# Editing a minibinder against an Arthrobacter DUF6318 protein

The starting design was a helical minibinder of 64 residues, lying across several strands and the adjoining loops of its target, a DUF6318 domain-containing protein from Arthrobacter. Every structure and binding outcome described here was computed, not measured.

Target sequence: MSSSPTPSETPTPTPSATYKPASAEGPAENVPLPVMPAEAKVQSKEGLEAFARYWYNLINYGFETGDVEPIKAISGPECAVCKNFYQIVGPGYKNSDWIKGGELVVRSVHSNYVVTPEGLYQVLIQNVQEPLEYFGPGVLYGVHEGYPEPGVQMIEARYTADGWYAEHVVTIEG

Starting binder sequence: MISKEEFKEELGWEPEAFSKAKKKEVLKKVERFIENRLEKADDLDDEQIEIIEDLLEEVREKLQ

Residues numbered up to 64 below belong to the binder, and those above 100 to the target. In binder helix 1, W13 and F18 rested on the target's L124. From helix 2, F33 joined them, V26 met V170 and I172, and K29 formed a salt bridge with E156. Farther along, N36 and K40 reached the target loop bearing N112 and V114. This binder was the first working design.

## Mutant 1: G12D

G12, in helix 1, only grazed the target's S108 and H110. With aspartate there, predicted binding was much weaker, and the edit was dropped.

The mutant could not be placed reliably on the target. The site may lack room for a side chain, or may tolerate a charge poorly.

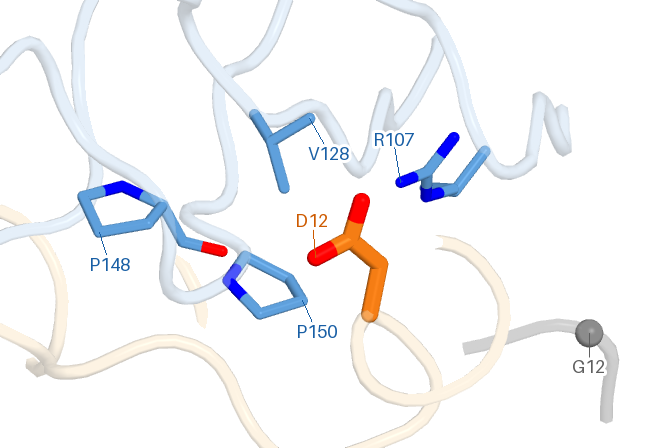
G12D overlaid on the earlier pose near target R107, V128, P148 and P150, with the old residue gray, the new orange and the target's residues blue. Throughout, dashed lines are the polar contacts of just the one model drawn; the text counts only contacts that most of the models share.

## Mutant 2: K29Y

Tyrosine replaced K29, which paired with the target's E156, lay against V170 and made a backbone hydrogen bond to Q122. The predicted effect was strongly negative, so lysine stayed.

No dependable bound arrangement emerged. Exchanging a flexible cation for a bulky neutral ring removed the means of forming the salt bridge, a likely part of the cost.

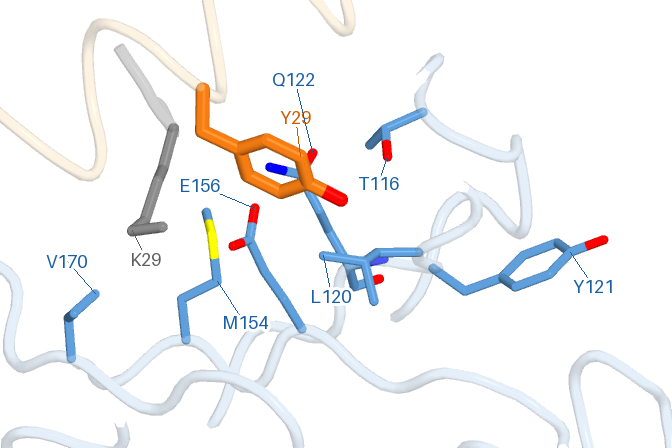
K29Y superimposed on the earlier pose, with target Q122, M154, E156 and V170.

## Mutant 3: F33L

F33 sat among the target's N112, Q122, L124 and M154. Changing it to leucine was predicted to impair binding severely, and phenylalanine was retained.

The binder's position again became uncertain. Since leucine is also hydrophobic, this site probably needs the size and flat face of the ring.

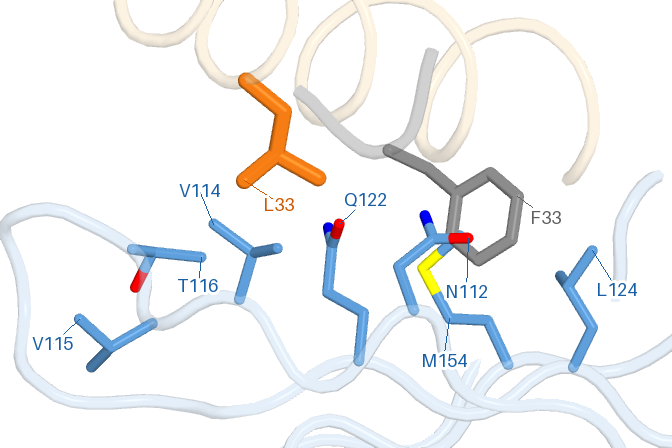
F33L laid onto the earlier pose among target N112, Q122, L124 and M154.

## Mutant 4: P15I

Isoleucine replaced P15, a helix 1 residue with no consistent target contact. Predicted affinity was much higher, and this mutant became the working design.

I15 also stayed off the target, but nearby W13 gained contacts with S108, Q126 and V152. Proline lacks the amide hydrogen used in helical hydrogen bonds, so its removal may have let the helix seat the tryptophan better.

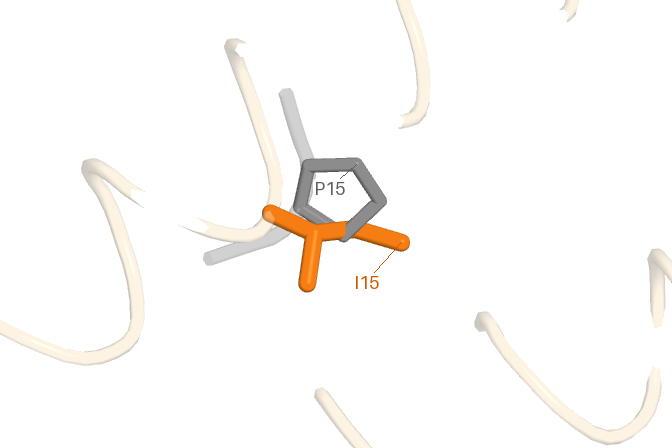
P15I, with no target residue near enough to draw.

## Mutant 5: W13F, E14F and K28R

W13 spanned the target's S108, H110, L124, Q126 and V152. E14 hydrogen-bonded to H110 and touched L124, while K28 had no regular partner. Together, the edits gave weaker predicted binding and were discarded.

F13 no longer reached S108 or H110, F14 kept its neighbors without the hydrogen bond, and R28 remained unengaged. The smaller ring at 13 is a plausible cause, though no edit was isolated.

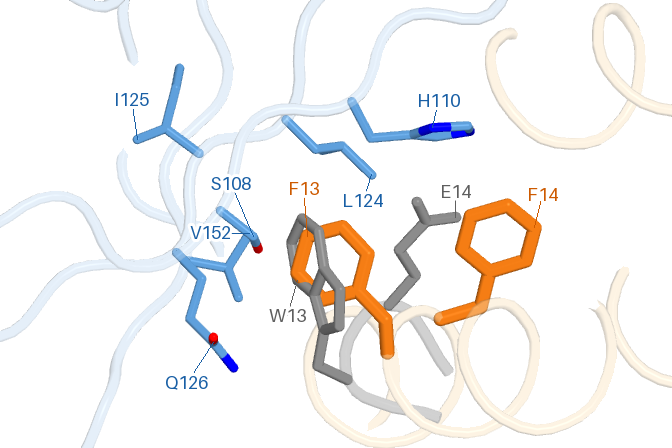
W13F and E14F beside target S108, H110, L124, Q126 and V152.

## Mutant 6: V26S, N36A and K40Q

In helix 2, V26 touched the target's V170 and I172, while N36 and K40 lay against V114. The combination had a large negative predicted effect and was set aside.

S26 lost V170 but hydrogen-bonded to the E173 backbone. A36 and Q40 still touched V114, and Q40 bonded to the N112 backbone. Helix 1 contacts also changed, with W13 leaving V152 and E14 leaving H110. Shortening two side chains at once may have altered how the binder sat.

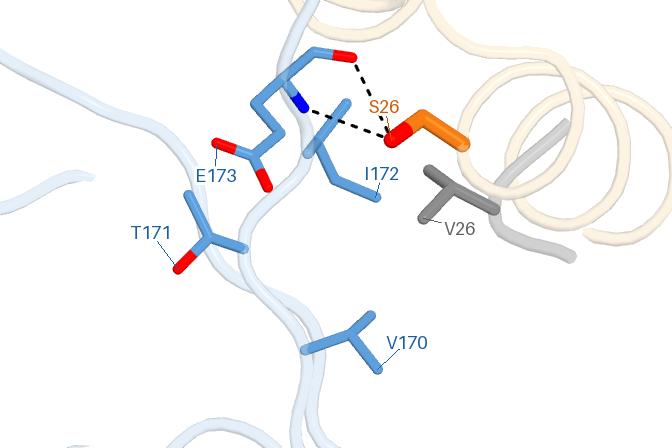
V26S near target V170, I172 and E173.

## Mutant 7: K29S

Serine replaced K29, which now lay along the target's M154 and V170 while pairing with E156. Predicted affinity was lower, and lysine remained.

S29 hydrogen-bonded to E156 and kept the backbone bond to Q122, but the salt bridge and packing were gone. Lysine probably contributes through both its charged tip and its hydrocarbon stem.

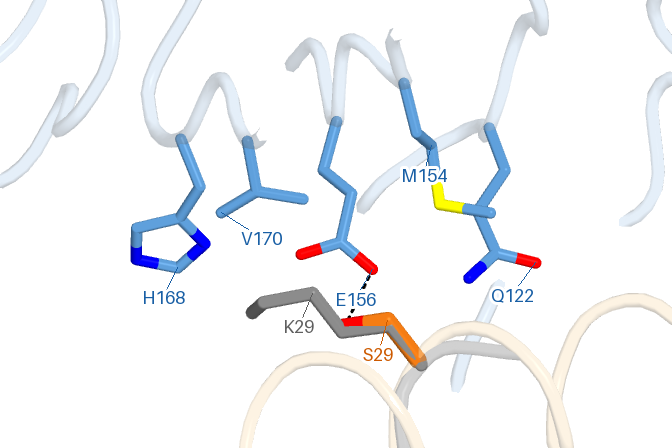
K29S with target Q122, M154, E156 and V170.

## Mutant 8: K40Q

K40, which rested on the target's V114, became glutamine with no other edit. Predicted binding was essentially unchanged, so the working design stood.

Q40 kept V114 and added packing and a hydrogen bond at N112, the latter to its backbone. An exposed hydrogen bond competes with water, which may explain the lack of gain.

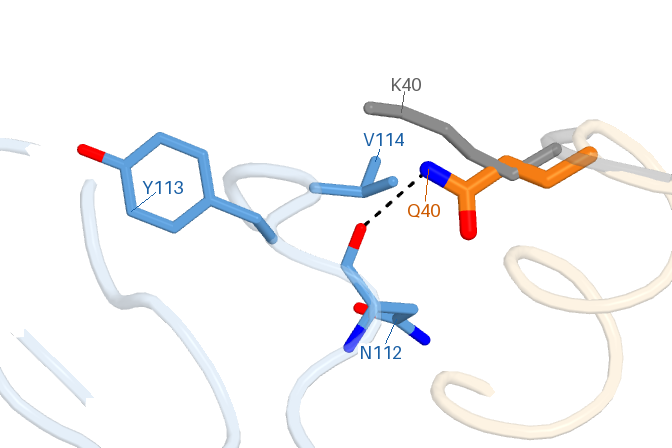
K40Q beside target N112, Y113 and V114.

## Mutant 9: K20Y, K29R and R37L

K20 touched the target's E173, R37 hydrogen-bonded to H110, and K29 engaged Q122, M154, E156 and V170. These edits were predicted to impair binding greatly, and none was kept.

The binder adopted a different pose. Y20 met T171, E173 and G174, and L37 touched N112. R29 preserved the E156 salt bridge but lost its other partners. Charge alone may not suffice at 29, although any of the edits could have moved the binder.

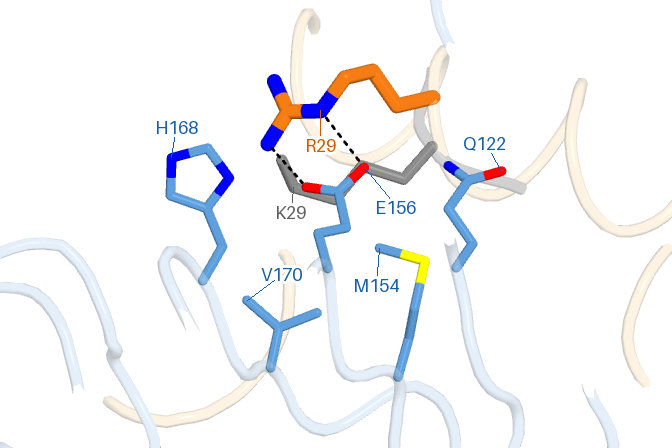
K29R with target Q122, M154, E156 and V170.

## Mutant 10: E10Q, N36V and K40Q

E10 lay against the target's H110, and N36 and K40 against V114. Predicted binding was stronger with these edits, and all three entered the working design.

Q10 stayed on H110, V36 covered both N112 and V114, and Q40 hydrogen-bonded to the N112 backbone. H110 lost contact with W13 and E14 but gained F33. Valine's branched, nonpolar side chain may suit the target loop, but its share could not be separated from the others.

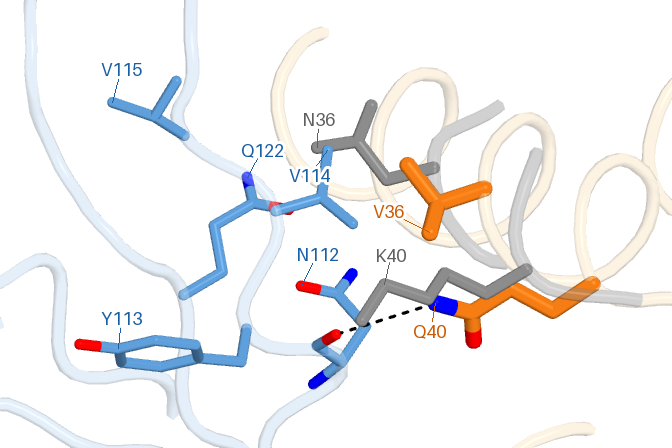
N36V and K40Q near target N112, V114 and Q122.

## Mutant 11: E16L

Leucine replaced E16, which had no persistent target contact. The predicted effect was negative, and the edit was rejected.

L16 reached the target's V152, and W13 gained neighbors, but A17 lost V152 while E14 and F18 lost L124. The new hydrophobic contact seems to have come at the expense of existing ones.

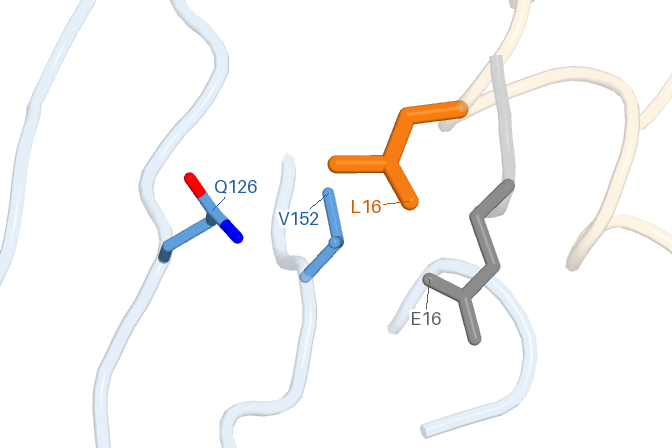
E16L beside target Q126 and V152.

## Mutant 12: K23T

K23, in the loop between helices 1 and 2, touched the target's G174. Threonine gave far lower predicted affinity and was not adopted.

T23 scarcely reached G174. The binder shifted, drawing E14 and F18 off L124 and A17 off V152. Lysine's length or charge may help to position this end of the binder.

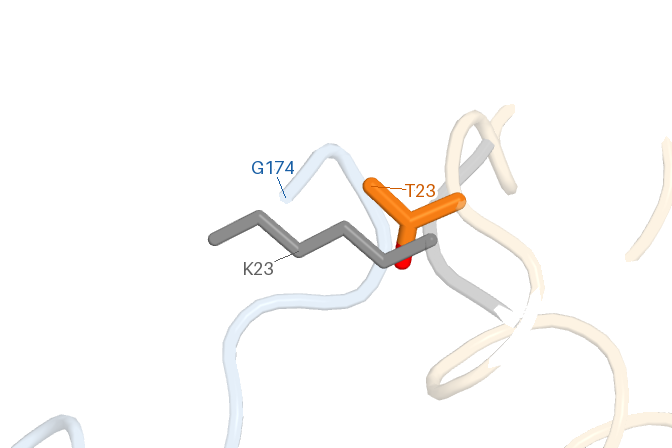
K23T near target G174.

## Mutant 13: E14M

Methionine replaced E14, whose only remaining partner was the target's L124. The edit was predicted to improve binding and joined the working design.

M14 lay against both H110 and L124, W13 regained H110, and R37 met N112. A flexible, uncharged side chain probably suits the leucine surface better than a carboxylate, which is costly to remove from water.

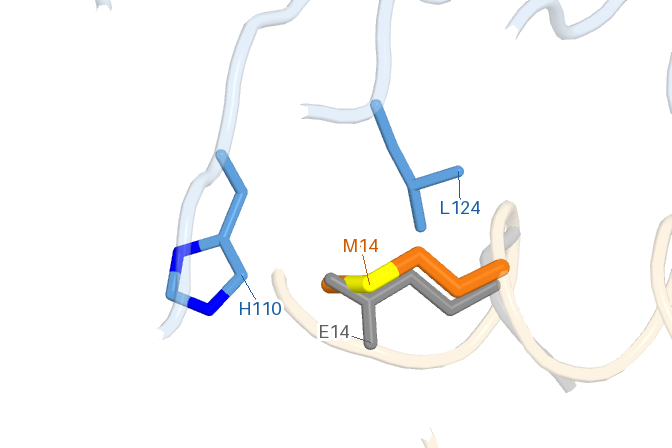
E14M with target H110 and L124.

## Mutant 14: K23T

With M14 in place, K23 still touched the target's G174 and was again changed to threonine. Predicted binding was weaker, so lysine stayed.

T23 had no lasting contact, and the binder moved, taking M14 off H110 and L124. This second displacement supported a positioning role for K23.

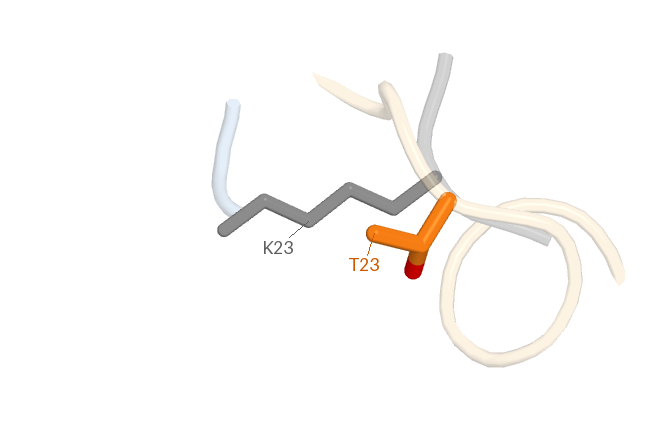
K23T with the earlier binder laid onto the new pose and no target residue within drawing range.

## Mutant 15: V26S, D54E and E58K

V26 rested on the target's V170 and I172, whereas D54 and E58, in helix 3, had no regular target partners. Predicted affinity was lower for this mutant, which was discarded.

S26 only skimmed V170, T171 and I172, and A17 lost I172. E54 and K58 stayed off the interface. Reduced packing may have contributed, but an indirect effect of the helix 3 edits was also possible.

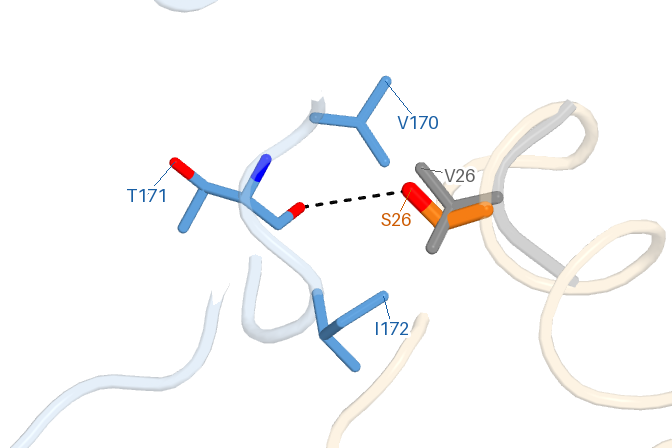
V26S beside target V170, T171 and I172.

## Mutant 16: V26S

V26, still against the target's V170 and I172, was now edited alone. The predicted effect was about neutral, and valine was retained.

S26 kept I172 and hydrogen-bonded to the E173 backbone, while the binder shifted and M14 lost its contacts. New interactions may have offset those lost. Serine by itself therefore did not account for mutant 15, and need not explain mutant 6.

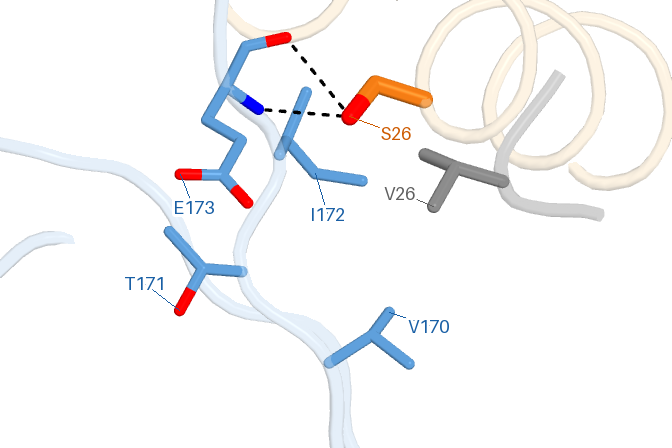
V26S with target V170, T171, I172 and E173.

## Mutant 17: Q40K

Q40, hydrogen-bonded to the target's N112 backbone, was returned to lysine. The reversal was predicted to impair binding, and glutamine stayed.

K40 kept that bond and added V114, while distant K22 lost G174. These contacts do not clearly explain the result. Given the neutral exchange in mutant 8, glutamine's advantage probably depended on the edits made since.

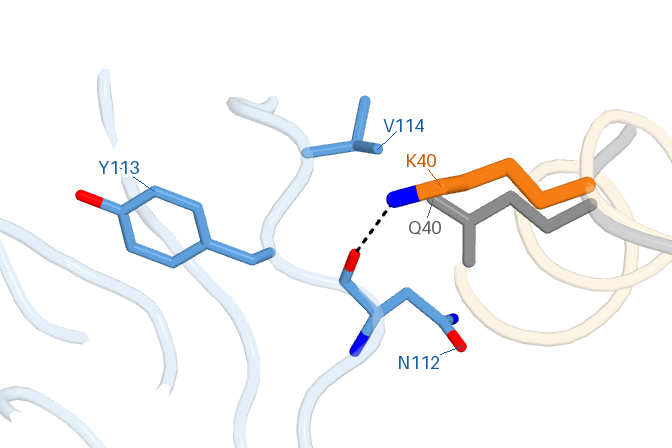
Q40K near target N112, Y113 and V114.

## What this target wants from a binder

The best design was mutant 13, carrying E10Q, E14M, P15I, N36V and K40Q. Its interface was modelled with confidence, and its predicted binding was much stronger than that of the starting design.

Final binder sequence: MISKEEFKEQLGWMIEAFSKAKKKEVLKKVERFIEVRLEQADDLDDEQIEIIEDLLEEVREKLQ

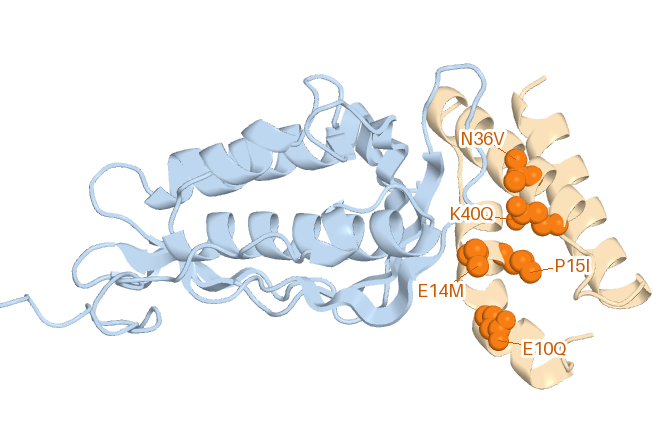
The final complex, with the target pale blue, the binder pale orange and the side chains changed from the start as orange spheres.

The predictions favor a hydrophobic center over the target's L124, with large aromatic side chains at binder positions 13 and 33, supported by F18 and a flexible, nonpolar residue at 14. At 29 they favor lysine, which both pairs with E156 and lies along M154 and V170. At the edges, they favor K23 near G174, and V36 and Q40, introduced together with Q10, along the loop bearing N112 and V114. Position 26 tolerated serine as a lone edit.

They disfavor proline at 15 relative to isoleucine, aspartate at 12, leucine at 16 or 33, and shorter side chains at 23 or 29. An added contact was no guarantee of stronger predicted binding, particularly when it displaced the packing already around L124.